# Nanobody design against the exodeoxyribonuclease 7 small subunit

The target was the exodeoxyribonuclease 7 small subunit from Desulfonauticus.

Target sequence: MGGRKKVSFDQNLKDLENIVEKLNQEDLPLEEGVQLFKQGMEILEKCKEQLNKAKDEVKIYLENTKNNNKDEN

Starting nanobody, numbered sequentially along the chain: QVQLVESGGRLVQTGGSLRLSCAASGDIYSIYETGWFRQAPGKEREFVAAIKRINDDTYYADSVAGRFTISRDNAKNTVALQMNSLKPEDTAIYYCAAGELAGDFDEYAYWGQGTQVTVSS

Computed backbone of the complex, before any changes:
């Protein structure tokens, strides 16, 4: 929304689920189906990025915790 | 390409109501989200409200929540903004905008020309 707030992972996942539901409709016009598929792929990529950032944050936390607990020799 | 045309802006008194409409044409299935922005004189353009095409989820700026309602009519390819309890602070040019998912979610690629809303005391 003009760069003010990030879309949450849960909201992106909900949007992806809704797109999958629409893609399963029998009456779906071809043009709409192509656009829905493209939108689904883009949302999936955003979800992957959000997961990668979360994994990186956990890795940084574990490294900091491990370093803080090290004994000096 | 998507074309957006706003209508409905006019002069109203404080406490009044007004309904804006935005008609979309062209590649309408490429639209993921349609919204309204506004720009008051001497201020930056600000977000007002948005609605997703896929599921009609709505989003509102805090300054308009509870007073404005965005809605979509898929059959007519229109999005409406119902504005109630209008205040002088709501005076602005209101723009309809539409976004595709290509690139960033929060970027709007298509813009209307704007419609003037003036709220008098």
């Amino acid at each position: 929304m003009g760069g003010r707030k990030k879309v949450s992972f849960d909201q992106n996942l909900k949007d992806l689920e809704n797109i999958v539901e629409k893609l399963n409709q029998e009456d779906l016009p071809l043009e709409e189906g192509v656009q829905l598929f493209k939108q689904g792929m883009e949302i999936l990529e955003k979800c992957k990025e959000q997961l990668n950032k979360a994994k990186d944050e956990v890795k940084i936390y574990l490294e900091n915790t491990k370093n803080n607990n090290k004994d000096e020799n | 390409q998507v074309q957006l045309v706003e209508s409905g802006g006019r002069l109203v008194q404080t406490g009044g109501s007004l309904r804006l409409s935005c008609a979309a044409s062209g590649d309408i299935y490429s639209i993921y989200e349609t919204g309204w922005f506004r720009q008051a004189p001497g201020k930056e353009r600000e977000f007002v409200a948005a609605i997703k095409r896929i599921n009609d989820d709505t989003y509102y700026a805090d300054s308009v929540a509870g007073r404005f309602t965005i809605s979509r009519d898929n059959a007519k390819n229109t999005v409406a903004l119902q504005m109630n309890s209008l205040k002088p602070e709501d005076t602005a040019i209101y723009y309809c905008a539409a976004g595709e998912l290509a690139g960033d979610f929060d970027e709007y690629a298509y813009w209307g020309q704007g419609t003037q809303v003036t709220v008098s005391s």

Every structure and outcome here was computed, and none rests on a binding measurement.

## L101V

The binder's Leu101, in CDR3, lay against the target's Glu42 and Ile43. Shortening it to valine was expected to make little difference, so the starting design remained the template. Valine only grazed Glu42, suggesting that leucine's packing contributed little.

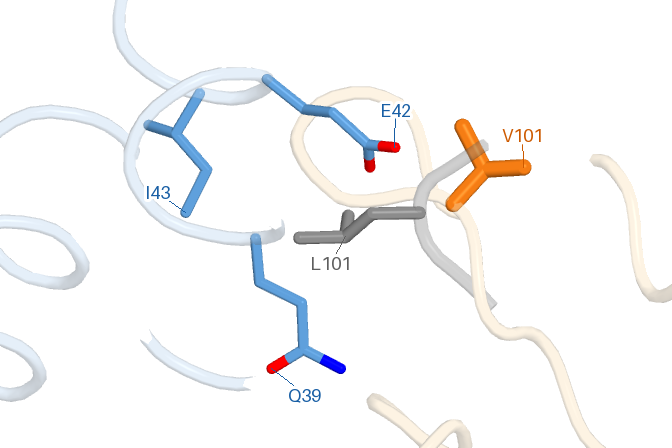
L101V near target Gln39, Glu42 and Ile43, with the old side chain gray, the new one orange and target residues blue. The close-ups each come from a single predicted structure, whose polar contacts are dashed; the description keeps to bonds found in a majority of the models.

## S30D

Ser30 in CDR1 brushed the target's Gln35 and Gln39. Aspartate here was expected neither to help nor to hurt, and was not kept. Its hydrogen bond to Gln39 came from the backbone, which requires no particular side chain.

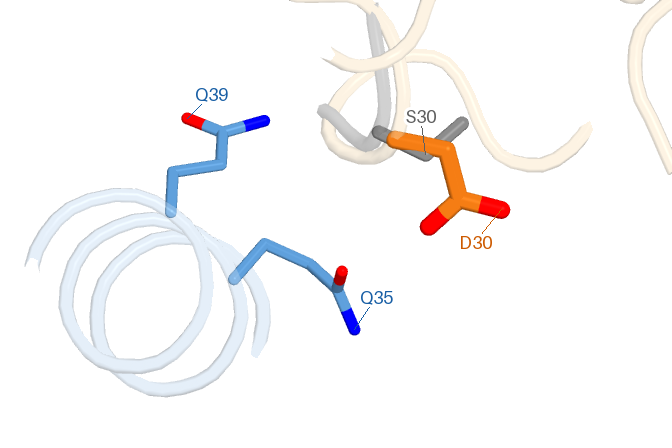
S30D beside target Gln35 and Gln39.

## Y29F + K52R + D104L

In CDR1, Tyr29 rested on the target's Glu31, Glu32 and Gln35, with a backbone hydrogen bond to Gln39. Lys52 in CDR2 formed a salt bridge with target Asp15, and Asp104 in CDR3 skimmed target Lys46. Together, the replacements were expected to hurt, and the template stayed. The variant could not be placed reliably on the target, leaving the cause unresolved.

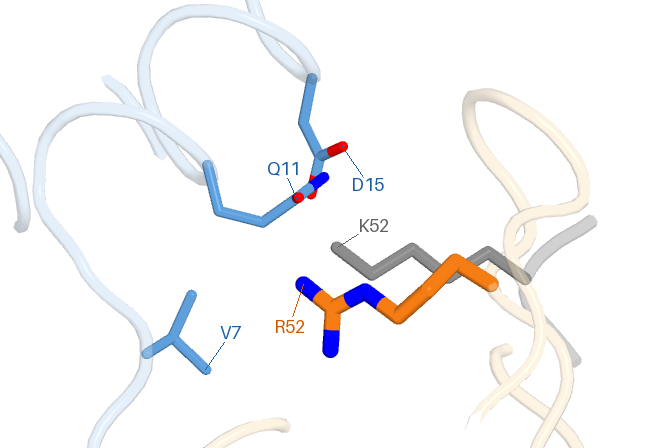
K52R overlaid on the earlier pose, near target Val7, Gln11 and Asp15.

## Y32F

Tyr32 in CDR1 packed against the target's Asp15, Gln39 and Ile43, and hydrogen-bonded to Asp15. Removing its hydroxyl was expected to help, and this variant became the template. Phenylalanine lost the hydrogen bond but retained the packing. Perhaps that bond had not repaid the cost of stripping water from the hydroxyl.

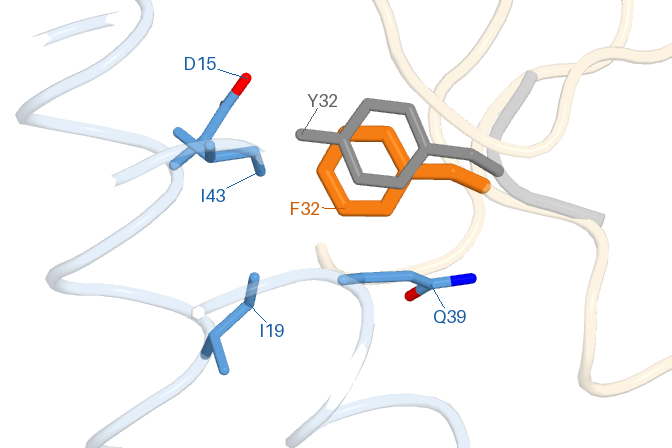
Y32F among target Asp15, Ile19, Gln39 and Ile43.

## N55S

Asn55 in CDR2 leaned on the target's Asn18. With serine, no real change was expected, and the template stood. The contact with Asn18 faded, binder Asp57 approached the like-charged target Asp15, and binder Leu101 left target Lys46. These differences apparently mattered little.

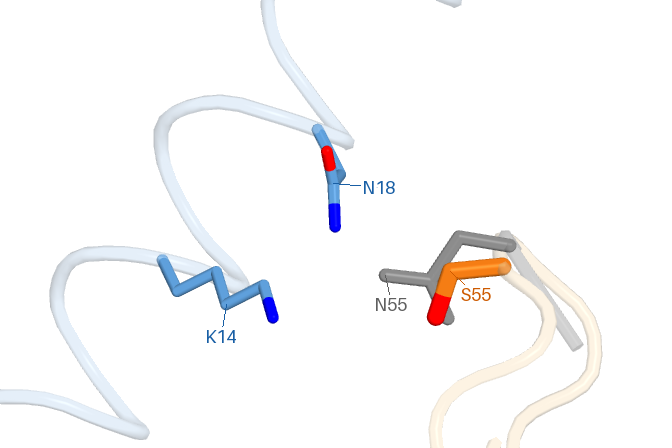
N55S near target Lys14 and Asn18.

## I54E

Ile54 in CDR2 sat against the target's Asn18, Ile19 and Lys22. Glutamate was expected to hurt and was discarded. It still reached Asn18 and Lys22, but lost Ile19 and brought negative charge close to target Asp15. Repulsion and lost hydrophobic contact probably both contributed.

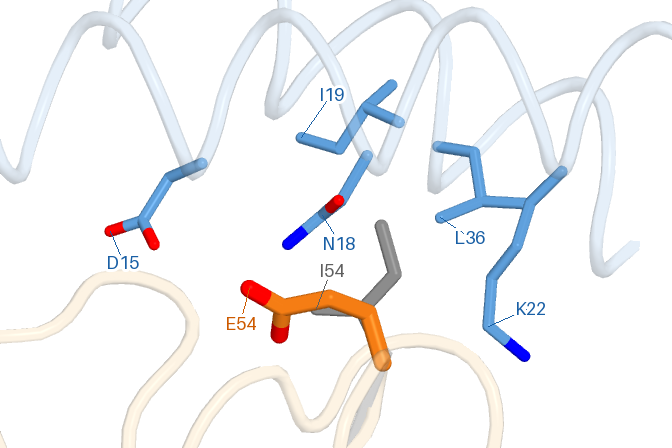
I54E with target Asp15, Asn18, Ile19 and Lys22.

## I54L + F105R + E107Q

Besides Ile54 on its Ile19 patch, this variant altered two CDR3 residues: Phe105, which touched the target's Met1, and Glu107, which formed a salt bridge with target Lys46. The combination was expected to hurt, so the template was unchanged.

Leu54 retained Ile19 but traded Lys22 for Asp15. Arg105 hardly reached target Arg4, and Gln107 had no lasting partner. Losing the salt bridge may have been costly, although no replacement could be blamed individually.

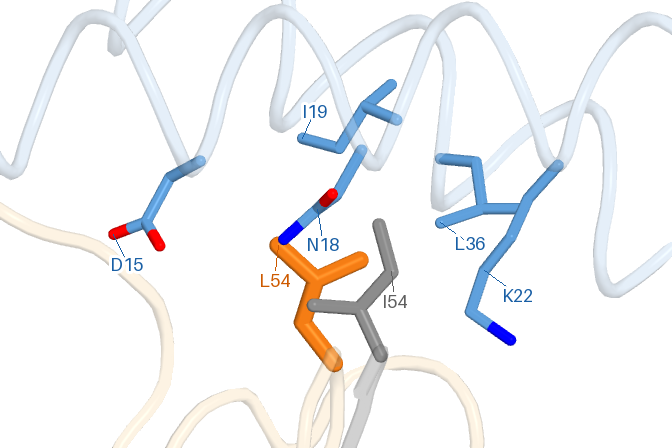
I54L with target Asp15, Asn18, Ile19 and Lys22.

## Y59S

Tyr59 in CDR2 lay on the target's Arg4 and hydrogen-bonded to Gln11. The much smaller serine was expected to help and was carried into the template. It hydrogen-bonded to Arg4, while binder Phe105 lost contact with target Met1. A small polar group may have accommodated the target's N-terminal loop better than a ring.

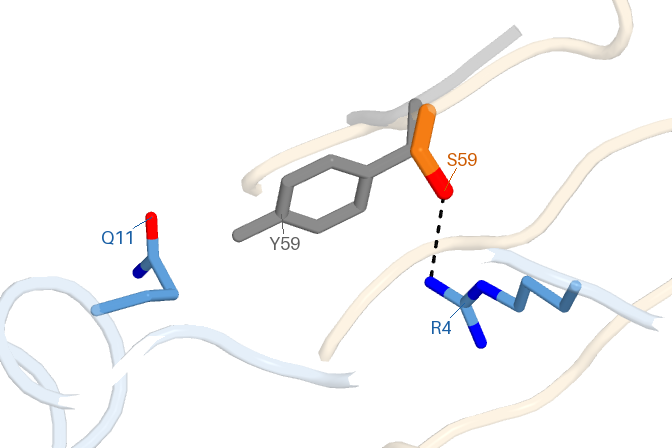
Y59S beside target Arg4 and Gln11.

## L101S + D104S + F105N

In this template's CDR3, Leu101 contacted the target's Glu42, Ile43 and Lys46, Asp104 grazed target Lys6, and Phe105 had no steady partner. Making all three small and polar was expected to help, and the variant became the template.

Ser101 and Ser104 made only glancing contacts, but Asn105 packed on target Arg4 and Val7 and hydrogen-bonded to the backbone of Lys5. The binder's unchanged Ala102 now met target Gln39 and Ile43, with a backbone hydrogen bond to Glu42. The loop seemingly fitted better as a whole, so the credit belonged to the set.

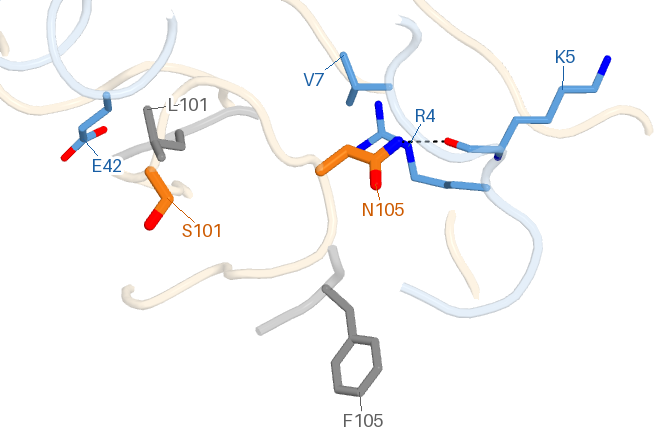
F105N and L101S near target Arg4, Lys5, Val7 and Glu42, with the old binder overlaid on the new pose.

## S30H

The binder's Ser30 was hydrogen-bonded through its backbone to the target's Gln39. Histidine left the expected binding about level and was not adopted. It packed against and hydrogen-bonded to Gln35 instead, apparently an even exchange at a tolerant position.

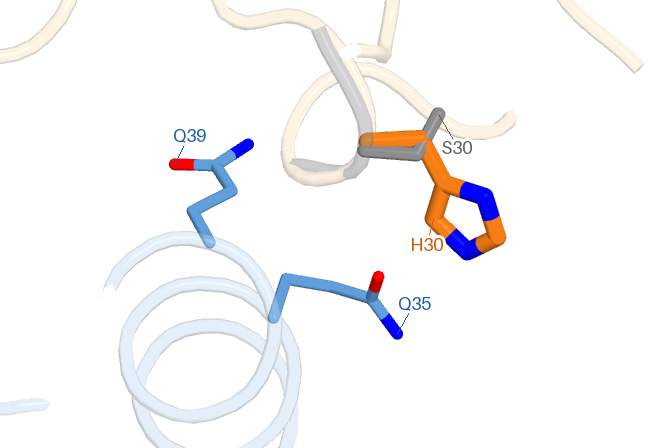
S30H beside target Gln35 and Gln39.

## S104M

The binder's Ser104 made only slight contact with the target's Val7. Methionine was expected to hurt badly, so serine stayed. The new side chain packed on target Lys46, which did not itself explain the loss. A bulky hydrophobic residue may have disturbed CDR3, consistent with the earlier variant containing D104L.

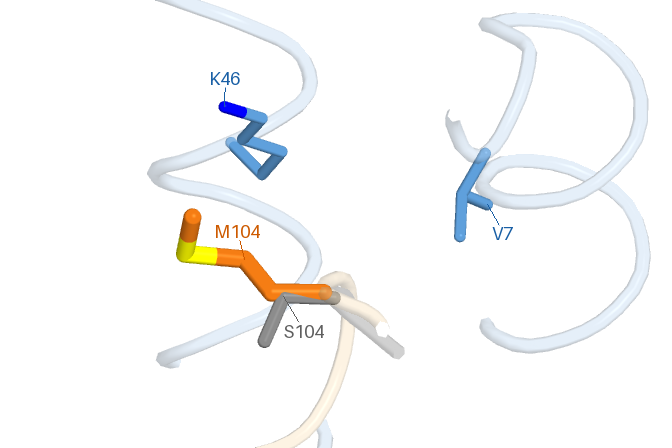
S104M with target Val7 and Lys46.

## I54R

The binder's Ile54 now rested on the target's Asp15, Ile19 and Lys22. Arginine was expected to hurt severely and was dropped. No dependable pose emerged. Since glutamate had also fared poorly, the patch around Ile19 probably disfavored charge of either sign.

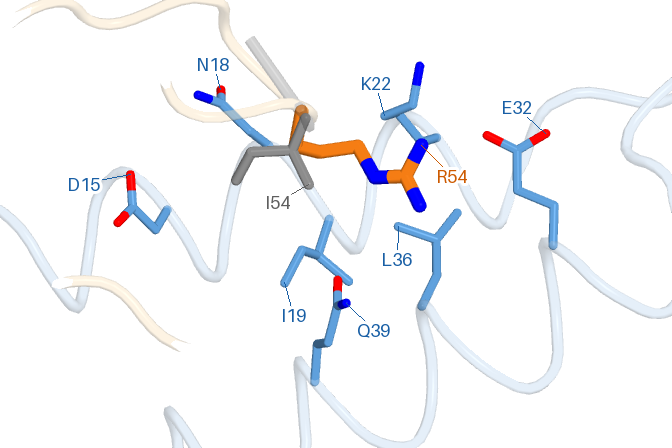
I54R overlaid on the earlier pose, near target Asp15, Ile19 and Lys22.

## F32D + S101T + D106L

The binder's Phe32 lay across the target's Asp15, Gln39 and Ile43, while Ser101 and Asp106 in CDR3 brushed target Glu42 and Met1, respectively. These replacements were expected to hurt greatly, and none was kept. The binding arrangement became uncertain. Exchanging a ring for a negative charge beside Asp15 was a plausible cause, but was not tested alone.

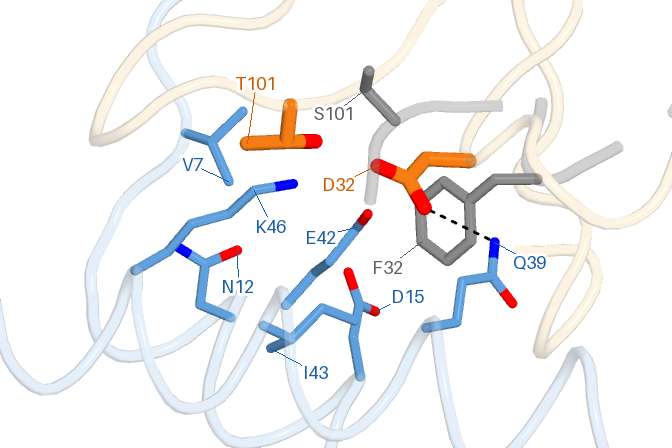
F32D and S101T with target Asp15, Gln39, Glu42 and Ile43.

## I54V

Here the binder's Ile54, in contact with the target's Asp15, Ile19 and Lys22, was shortened by one carbon. The expected effect was negligible, and the template retained isoleucine. Valine touched Asn18, Ile19 and Lys22, so a compact, branched hydrophobic group seemed sufficient.

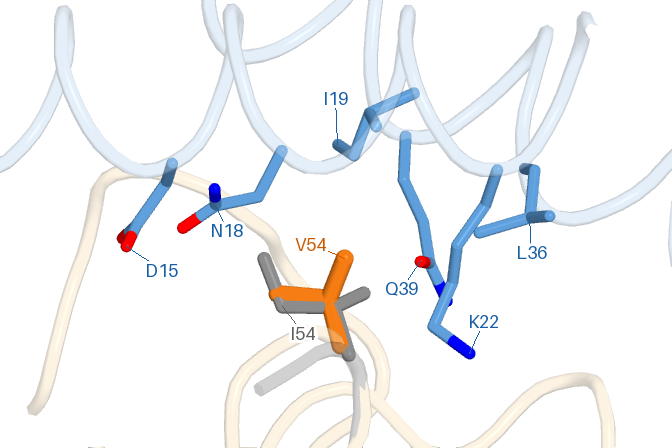
I54V with target Asp15, Asn18, Ile19 and Lys22.

## F32L

Leucine replaced the binder's Phe32, whose ring covered the target's Asp15, Gln39 and Ile43. This was expected to hurt a great deal, and phenylalanine stayed. The variant had no convincing pose. Hydrophobicity alone appeared insufficient, and the site probably needed a broad, flat ring.

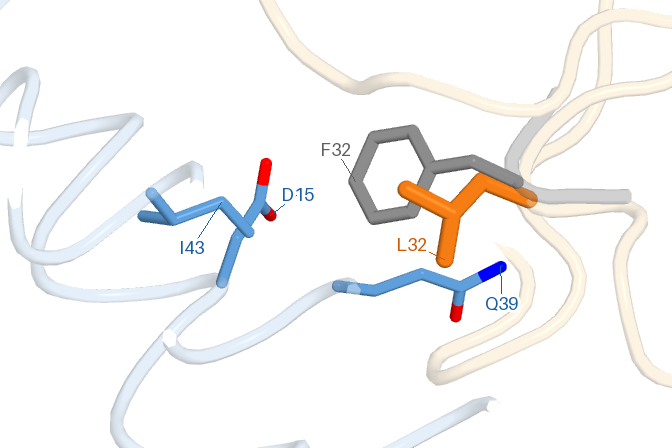
F32L among target Asp15, Gln39 and Ile43.

## Y108D

Tyr108 in CDR3 hydrogen-bonded to the target's Arg4. Aspartate was expected to hurt substantially and was rejected. Although opposite in charge to Arg4, it found no stable partner. The pose shifted: binder Phe37 met target Gly2, and binder Ala102 lost Gln39, Glu42 and Ile43. Tyrosine may therefore have helped hold CDR3 in position.

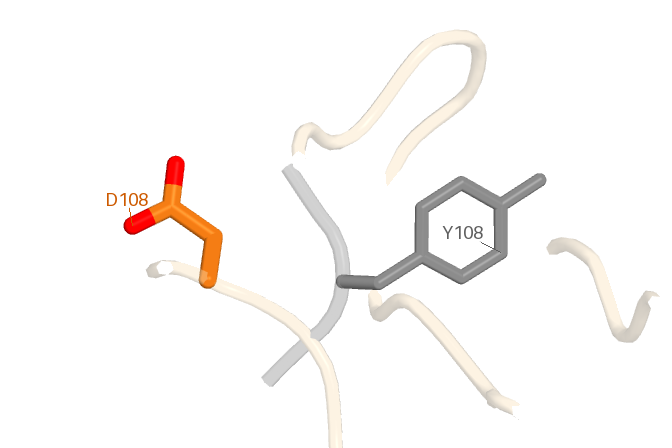
Y108D with the old binder overlaid on the new pose, and no target residue near enough to draw.

## I54V + S101T + N105S

The binder's Ile54 contacted the target's Asp15, Ile19 and Lys22, and Ser101 grazed Glu42. Binder Asn105 lay against Arg4 and Val7, hydrogen-bonding to the Lys5 backbone. Combined, the replacements were expected to hurt heavily, so the template stood.

Val54 behaved as before, and Thr101 still only skimmed Glu42. Ser105 lost Val7 but kept Arg4 and Lys5, adding a backbone hydrogen bond to Arg4. Because I54V alone was neutral, suspicion fell on the CDR3 replacements or the combination, though these modest contact changes hardly explained so large a loss.

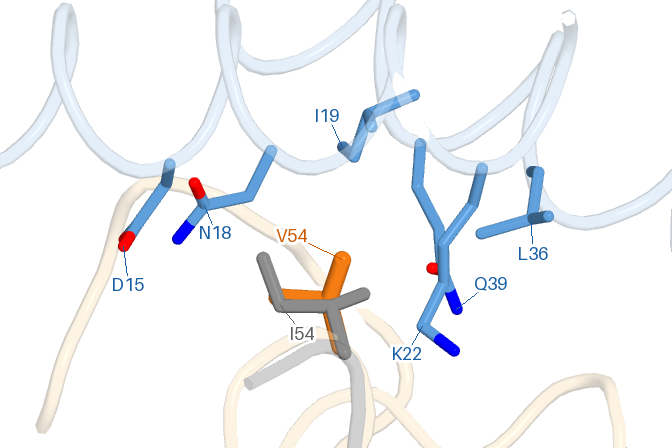
I54V from the combined variant, with target Asn18, Ile19 and Lys22.

## The resulting design

The best design carried Y32F + Y59S + L101S + D104S + F105N. It was predicted to bind far better than the starting nanobody, with moderate confidence in the modelled interface.

Final sequence: QVQLVESGGRLVQTGGSLRLSCAASGDIYSIFETGWFRQAPGKEREFVAAIKRINDDTSYADSVAGRFTISRDNAKNTVALQMNSLKPEDTAIYYCAAGESAGSNDEYAYWGQGTQVTVSS

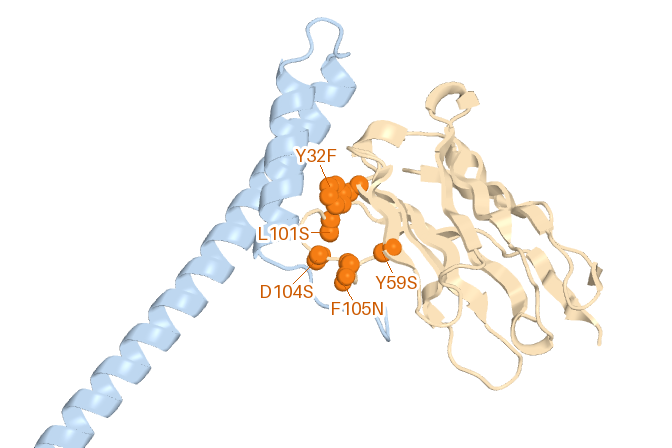
The final complex, with the target pale blue, the binder pale orange and side chains differing from the start as orange spheres.

## What the target wanted from a binder

On the target's helices, the predictions favored phenylalanine at binder position 32, against Asp15, Gln39 and Ile43, and isoleucine or valine at 54, against Ile19. Binder Tyr29 on Glu31, Glu32 and Gln35, and the salt bridges from binder Lys52 to Asp15 and Asp57 to Lys14, also remained, though their individual worth was untested.

At the target's N-terminal loop, the predictions favored serine at binder position 59 and tyrosine at 108, both hydrogen-bonding to Arg4. In CDR3 they preferred the small polar set of Ser101, Ser104 and Asn105, with Asn105 reaching that loop and Ala102 lying against the helix at Gln39 to Ile43.

Binder positions 30 and 55 tolerated the replacements tried. The predictions argued against charge at 54, losing the ring at 32, a bulky hydrophobic side chain at 104, and aspartate at 108.